The target is the bacterial citrate lyase acyl carrier protein: MNPSKMAVSGSLESSDVMVRVRPAEVLTLEIKSPVLEQYGEAIRETVAEVLADRGVTAAEIELIDRGALDCTIRARLQTALERSID

The starting nanobody, numbered sequentially along its chain, is: QVQLVESGGGMVQPGGSLRLSCAASGFTFSGATMSWVRRAPGKGPEWVSTISGPEKDTSYADSVKGRFTISRDNAKNTLYLQMNSLKPEDTALYYCTALDIYGSGFRTDFRHYWGQGTQVTVSS

The predicted pose of the binder on its target:
Amino acid sequence: MNPSKMAVSGSLESSDVMVRVRPAEVLTLEIKSPVLEQYGEAIRETVAEVLADRGVTAAEIELIDRGALDCTIRARLQTALERSID
Amino acid sequence: QVQLVESGGGMVQPGGSLRLSCAASGFTFSGATMSWVRRAPGKGPEWVSTISGPEKDTSYADSVKGRFTISRDNAKNTLYLQMNSLKPEDTALYYCTALDIYGSGFRTDFRHYWGQGTQVTVSS
């Protein structure tokens, strides 16, 4: 299910990630992370898995990562997507 | 031209097994996150299972855990779903889906592809 409104999950604390999702016509992701060069592919795959699992076909997604584990990224994205649905 | 073609559906009795296949072409299969999604008569789409491009992560809906196994063969550009211990509630049109990831750095774009589905019917 695609976002129907903007929603946010997580925080900018150490080892956390802030996730913002918004309605959009296409599916895009922007990542700010101190480990983007080393772990960018893994982060993108984690996001793709969550989007596939939840049937998201159009959304604008922004991740501001402070060193989160993959399981934390997954949880925050899932929560933001849940909050984005009326 | 992207194509996803499902096969292996059919009619089986409760407790039976089927193996679905999805032949993929027109994109880099090994880099795409692949899923099975099903649609029961009169219902919306229900996610079944997902497998990552490098095959390191799989996930399943609670309703199929322990009974279904997703796999892929990147050399053959083929996605599979082994379905065991089938129940009448598994009756649905089963779709192969691809989420293709492209872009690098801080921006990533995705493309979604869907097959036309293969019917699975479980009844006594």

All structures and binding effects here are computed rather than measured, and may be mistaken.

## Ser59 to Tyr

Against the parent sequence, the Ser59 to Tyr variant loses on predicted affinity. In CDR2, Ser59 only grazes target Asp53. The variant cannot be placed reliably on the target, so crowding by the larger ring is only a possible cause.

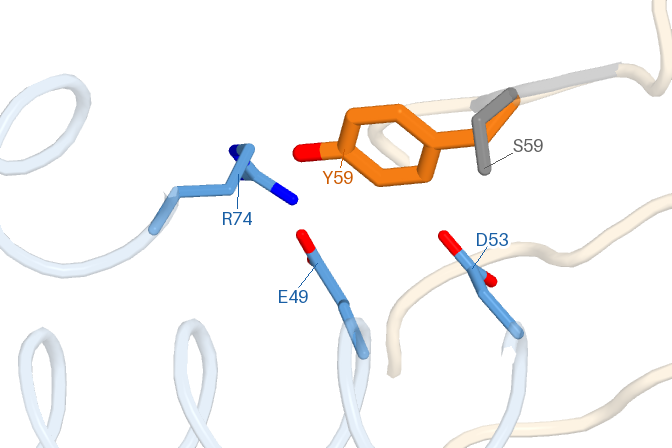
Ser59 to Tyr laid onto the parent's pose, with the old side chain gray, the new one orange, and target Glu49, Asp53 and Arg74 blue. Throughout, dashed lines are the polar contacts of just the one model drawn; the discussion ignores those that don't recur across predictions.

## Gly53 to Asn

Taken alone, Gly53 to Asn is expected to leave binding about as tight as before. Both residues make only glancing contact with target Glu45, and neighboring binder Pro54 stops resting against that glutamate. Glycine stays.

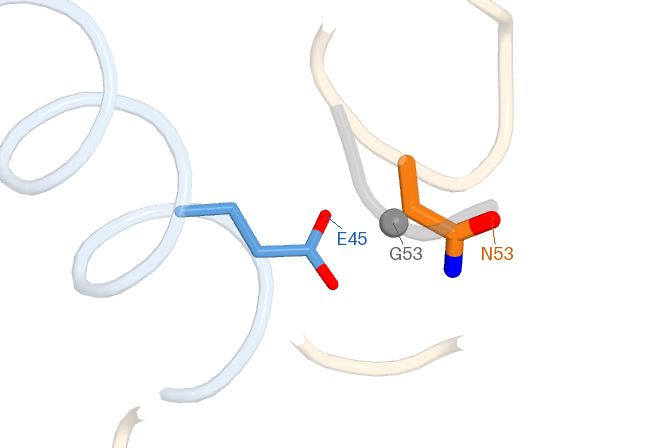
Gly53 to Asn, with target Glu45.

## Gly53 to His

For this binder, Gly53 to His is predicted to be roughly binding-neutral. Like asparagine, histidine hardly reaches target Glu45 and costs binder Pro54 its contact there. The edit is not kept.

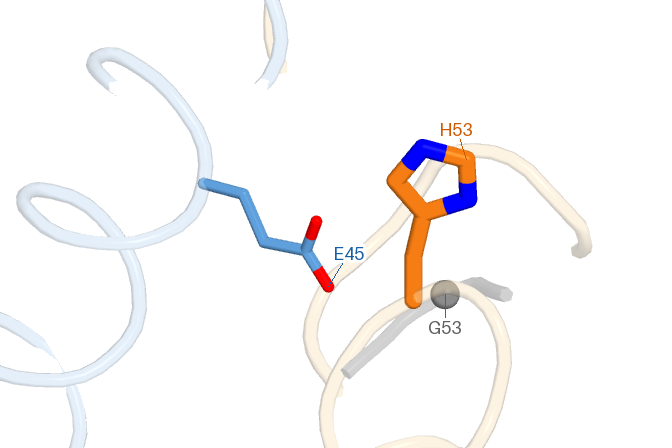
Gly53 to His, with target Glu45.

## Thr50 to His

Against the parent sequence, the Thr50 to His variant loses on computed affinity. Binder Thr50 hydrogen-bonds to Asp53 on a target helix. No dependable structure emerges for the variant, but a bulky ring may be unable to reproduce the bond made by a short hydroxyl side chain.

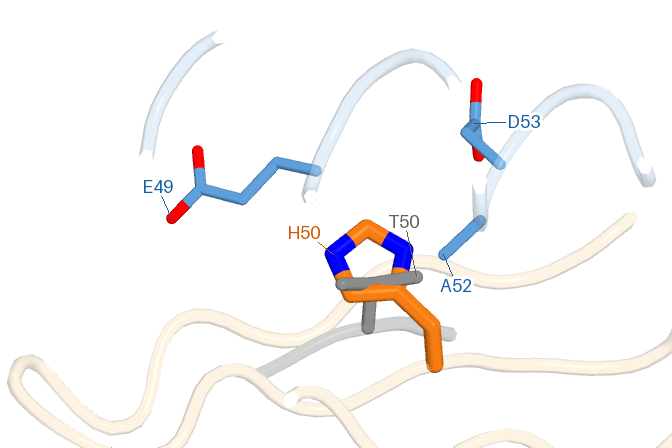
Thr50 to His, with target Glu49, Ala52 and Asp53.

## Ile101 to Glu and Gly105 to Leu

Taken together, Ile101 to Glu and Gly105 to Leu are expected to loosen binding. In CDR3, Ile101 lies against target Arg44, Glu45 and Ala48, while the binder's Gly105 backbone hydrogen-bonds to the same arginine. A new negative charge near target Glu45 could be costly, but the pose is uncertain and neither edit can be singled out.

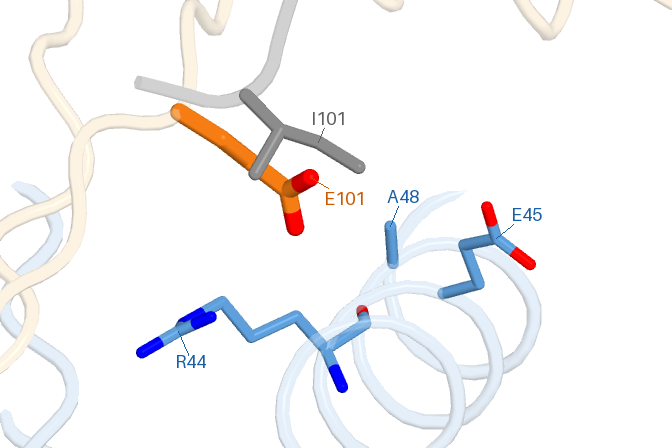
Ile101 to Glu, with target Arg44, Glu45 and Ala48.

## Gly53 to Tyr

For this binder, Gly53 to Tyr hinders predicted binding. Glycine only brushes target Glu45, and the variant has no trustworthy pose. Since asparagine and histidine are tolerated, tyrosine may exceed the room available in this loop.

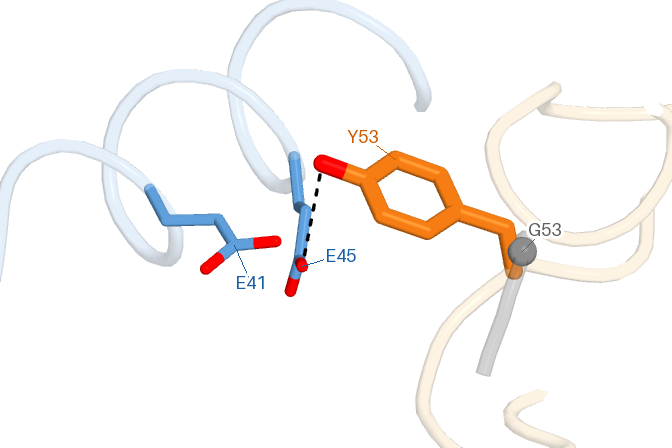
Gly53 to Tyr, with target Glu41 and Glu45.

## Phe106 to Ser

Against the parent sequence, the Phe106 to Ser variant wins on predicted affinity. This CDR3 position keeps its backbone hydrogen bond with Ile31 on a target strand. Where the phenyl ring leans on target Glu30, serine hydrogen-bonds to it, and a hydroxyl is plausibly the better partner for a carboxylate. Ser106 joins the parent sequence.

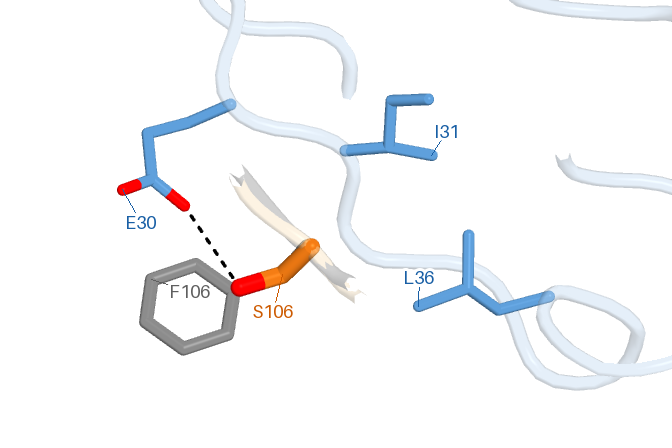
Phe106 to Ser, with target Glu30, Ile31 and Leu36.

## Ser52 to Arg and Gly105 to Arg

The variant combining Ser52 to Arg and Gly105 to Arg is expected to bind far less tightly than the parent sequence. Binder Ser52 sits against target Glu49, and binder Gly105 bonds through its backbone to target Arg44. Crowding at either site, or repulsion from that arginine, could be responsible, but there is no reliable structure to decide.

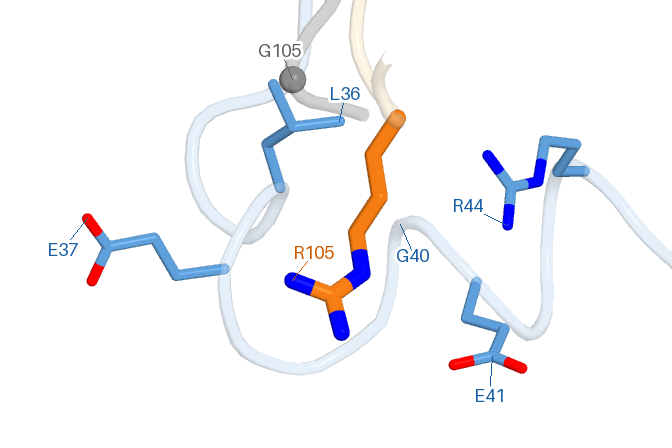
Gly105 to Arg, with target Leu36, Glu37, Glu41 and Arg44.

## Thr33 to Tyr and Ser59 to His

For this binder, Thr33 to Tyr with Ser59 to His is computed to be about binding-neutral. In CDR1, tyrosine keeps threonine's contacts with target Ala48 and Glu49, reaches Ala52, and hydrogen-bonds to Glu45 and Glu49. Histidine trades the hydrogen bond that Ser59 now makes to target Asp53 for contact with Ala52 and Asp53.

Nearby contacts shift too: binder Thr50 loses its bond to target Asp53, while binder Leu99 gains contact with target Leu27. Gains and losses may cancel, and neither edit is kept.

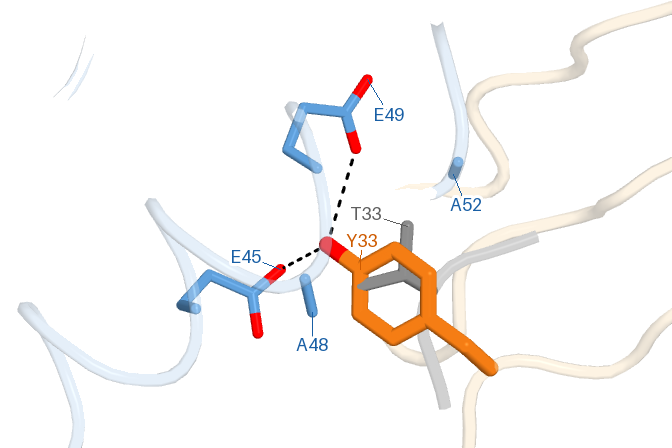
Thr33 to Tyr, with target Glu45, Ala48, Glu49 and Ala52.

## Glu55 to Arg

Against the parent sequence, the Glu55 to Arg variant wins on predicted affinity by a wide margin. In CDR2, Glu55 has no lasting contact with the target. Arginine forms salt bridges with target Glu45 and Glu49 and hydrogen-bonds to target Thr46 and the Ala42 backbone, while its own backbone bonds to Glu45. Binder Ser52 also gains hydrogen bonds to both glutamates.

Replacing a negative charge with a long, positive side chain appears to suit this acidic helix well enough to outweigh the nearness of target Arg74. Arg55 is carried forward.

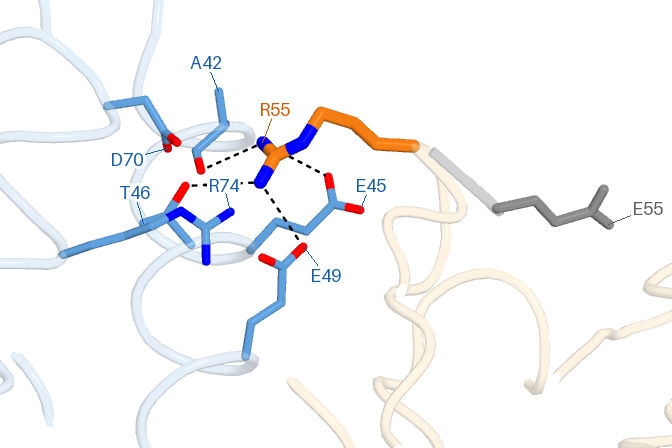
Glu55 to Arg, with the old binder laid onto the new pose, and target Ala42, Glu45, Thr46, Glu49, Asp70 and Arg74.

## Ile101 to Gln and Phe110 to Asp

Taken together, Ile101 to Gln and Phe110 to Asp are expected to weaken binding greatly. Binder Ile101 touches target Arg44 and Ala48, and binder Phe110 covers a largely hydrophobic patch of target Leu27, Thr28, Leu29, Ala48 and Leu51. The variant's placement is unresolved, but either polar replacement would probably pay to shed water without finding enough partners in return.

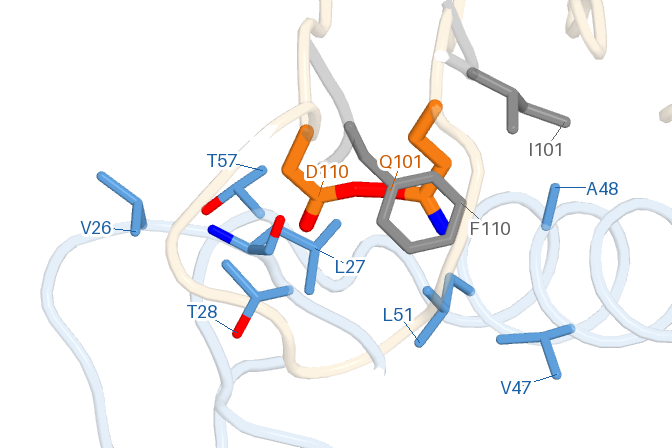
Phe110 to Asp and Ile101 to Gln laid onto the parent's pose, with target Leu27, Thr28, Val47, Ala48 and Leu51.

## Thr108 to Met

For this binder, Thr108 to Met severely hinders predicted binding. Binder Thr108 pairs backbone to backbone with target Leu29 and nestles against that residue and Arg44. Short, beta-branched threonine favors extended backbones, whereas methionine may be too long here, though no firm pose confirms this.

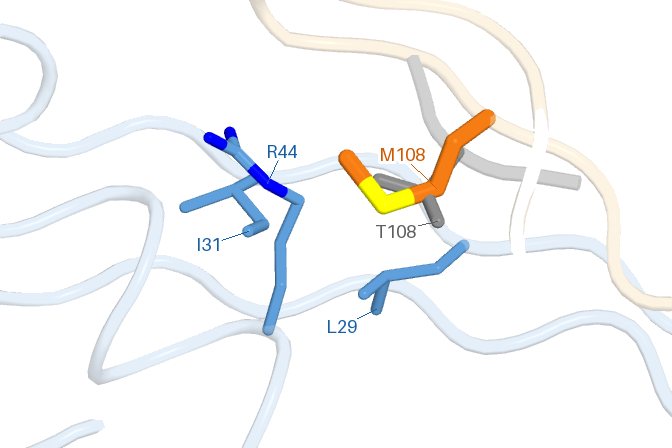
Thr108 to Met, with target Leu29, Ile31 and Arg44.

## Phe110 to Ser

Against the parent sequence, the Phe110 to Ser variant loses heavily on computed affinity. Phenylalanine bonds through its backbone to target Leu27 and spans the hydrophobic patch between strand and helix. The variant yields no reliable complex, and serine is presumably too small and polar to cover that surface. The same substitution suits binder position 106, where the partner is a glutamate.

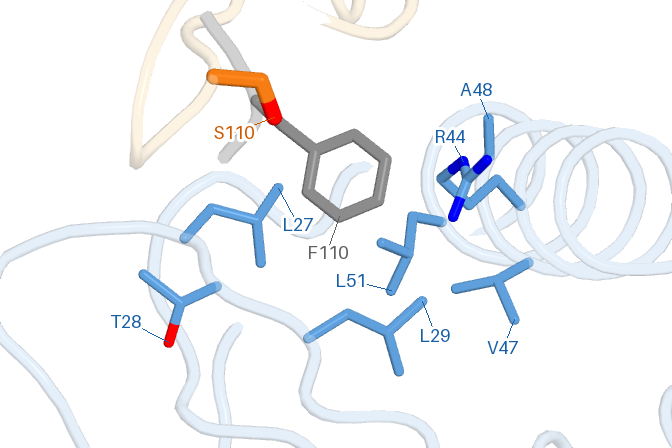
Phe110 to Ser laid onto the parent's pose, with target Leu27, Leu29, Val47, Ala48 and Leu51.

## Thr33 to Leu

Taken alone, Thr33 to Leu is expected to make binding much weaker. Leucine keeps the contact with target Ala48 and adds one with Glu49. However, binder Ser52 loses its hydrogen bond to target Glu49, and target Glu45 loses both its contact with binder Pro54 and its bond to the Arg55 backbone. Leucine may disturb this polar network without supplying hydrogen bonds of its own, as the larger tyrosine does in the earlier pair.

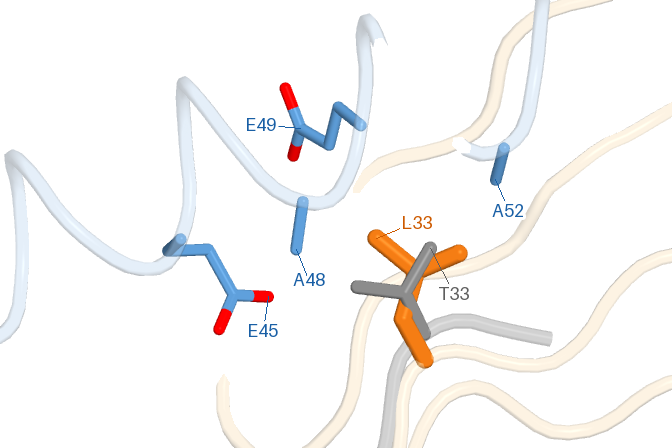
Thr33 to Leu, with target Glu45, Ala48, Glu49 and Ala52.

## Asp57 to Asn

For this binder, Asp57 to Asn helps predicted binding. Binder Asp57 holds a negative charge close to target Glu49. Asparagine, similar in shape but neutral, touches that glutamate and hydrogen-bonds to it. Relief of repulsion likely helps offset a lost bond between the binder's Gly53 backbone and target Glu45. Asn57 is kept.

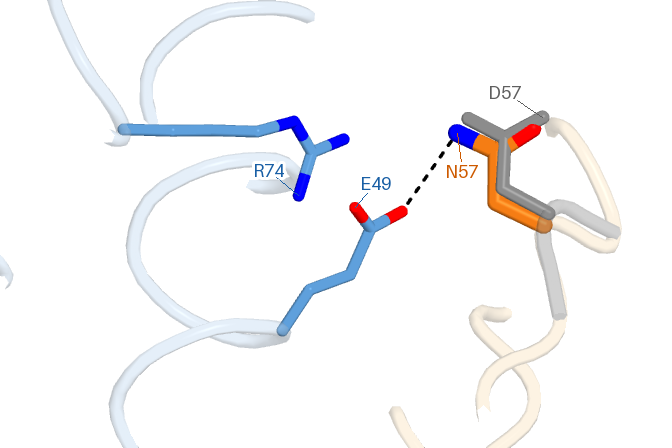
Asp57 to Asn, with target Glu49 and Arg74.

## Gly103 to Ala

Against the parent sequence, the Gly103 to Ala variant wins on modelled affinity. Glycine makes no consistent contact, while alanine rests against target Arg44. The added methyl group may both fill a small gap and limit the flexibility of CDR3. Ala103 enters the parent sequence.

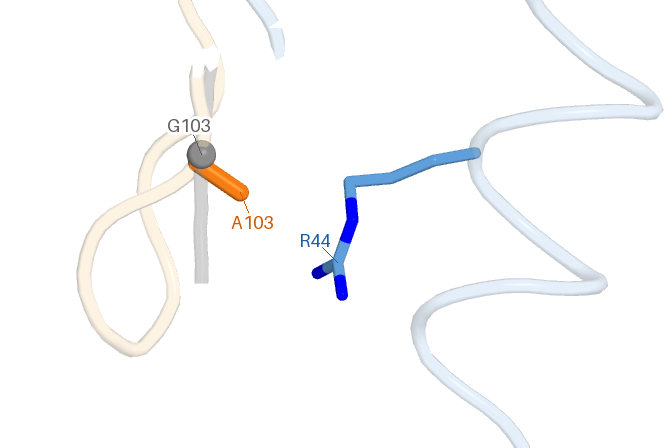
Gly103 to Ala, with target Arg44.

## Phe110 to Leu

Taken alone, Phe110 to Leu is expected to loosen binding. Leucine retains the backbone bond and contact with target Leu27 but no longer reaches target Leu29, Val47, Ala48 or Leu51. Hydrophobic character seems insufficient without the ring's breadth, and Phe110 stays.

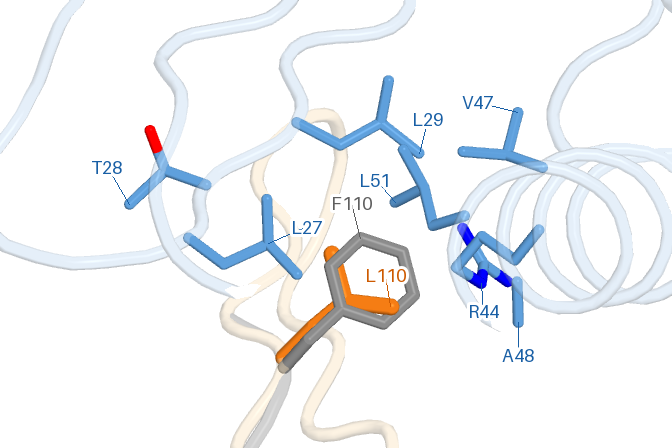
Phe110 to Leu, with target Leu27, Leu29, Val47, Ala48 and Leu51.

## Pro54 to Ile and His112 to Trp

For this binder, Pro54 to Ile with His112 to Trp helps computed binding. Isoleucine keeps proline's contact with target Glu45 and extends to Glu41. The binder's backbone at positions 53 and 54 now hydrogen-bonds to target Glu45, perhaps because replacing proline frees an amide hydrogen.

Tryptophan preserves histidine's bond to the target's Val56 backbone and its contact with target Thr57, and also reaches Ala52. Both edits are carried forward, though their separate contributions are unknown.

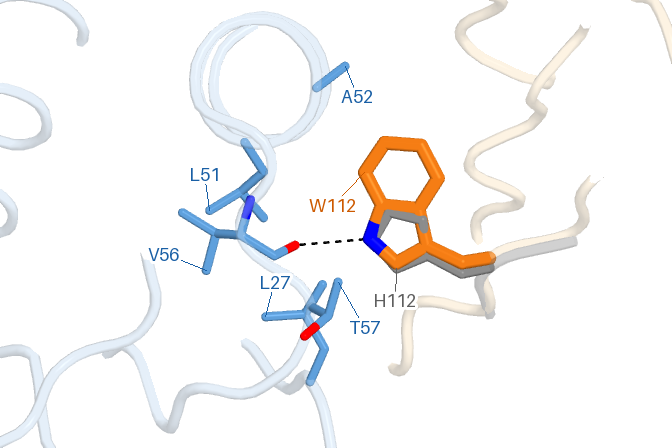
His112 to Trp, with target Leu27, Leu51, Ala52, Val56 and Thr57.

## Asn57 to Thr

Against the parent sequence, the Asn57 to Thr variant roughly ties on predicted affinity. Threonine still touches target Glu49 but loses the hydrogen bond. This suggests that removing aspartate's charge matters more at binder position 57 than making that bond. Asn57 stays.

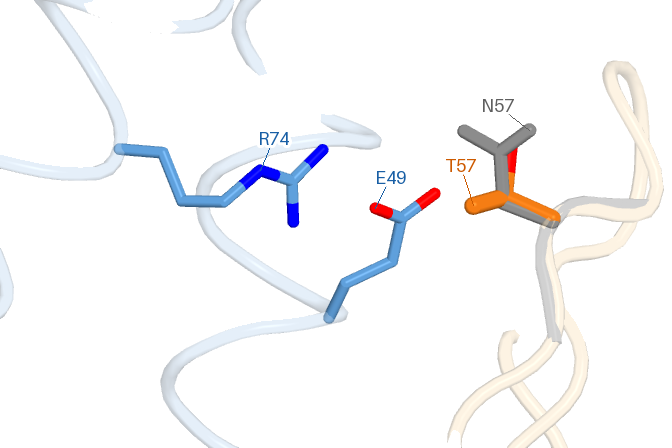
Asn57 to Thr, with target Glu49 and Arg74.

## The resulting design

The best design carries Pro54 to Ile, Glu55 to Arg, Asp57 to Asn, Gly103 to Ala, Phe106 to Ser and His112 to Trp. It is predicted to bind far better than the start, with a confidently modelled interface.

Its sequence is: QVQLVESGGGMVQPGGSLRLSCAASGFTFSGATMSWVRRAPGKGPEWVSTISGIRKNTSYADSVKGRFTISRDNAKNTLYLQMNSLKPEDTALYYCTALDIYASGSRTDFRWYWGQGTQVTVSS

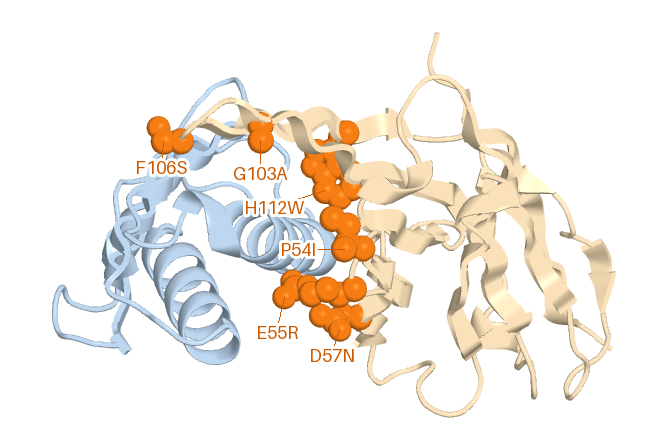
The whole final complex, with the target pale blue, the binder pale orange, and side chains that differ from the start as orange spheres.

## What this target wants

Opposite the target's acidic Glu45 and Glu49, the predictions favor a CDR2 with arginine at 55, an uncharged polar residue at 57 and a small hydrogen-bonding residue such as Ser52. Binder Thr50 and Ser59 supply hydroxyls for target Asp53.

In CDR3, they favor backbone pairing of binder positions 106, 108 and 110 with target Ile31, Leu29 and Leu27. Each side chain has its own job: serine at 106 bonds to target Glu30, threonine at 108 fits beside target Arg44, and phenylalanine at 110 covers the hydrophobic patch. Binder Ile101 and Ala103 add nonpolar contact along the helix, and Ile54 and Trp112 are favored as a pair.

The predictions argue against acidic residues at binder positions 55 and 57, smaller or polar residues at 110, methionine at 108, leucine at 33, histidine at 50, and tyrosine at 53 or 59. Polar residues at 101 and large ones at 52 or 105 also look risky, although that evidence comes only from paired edits.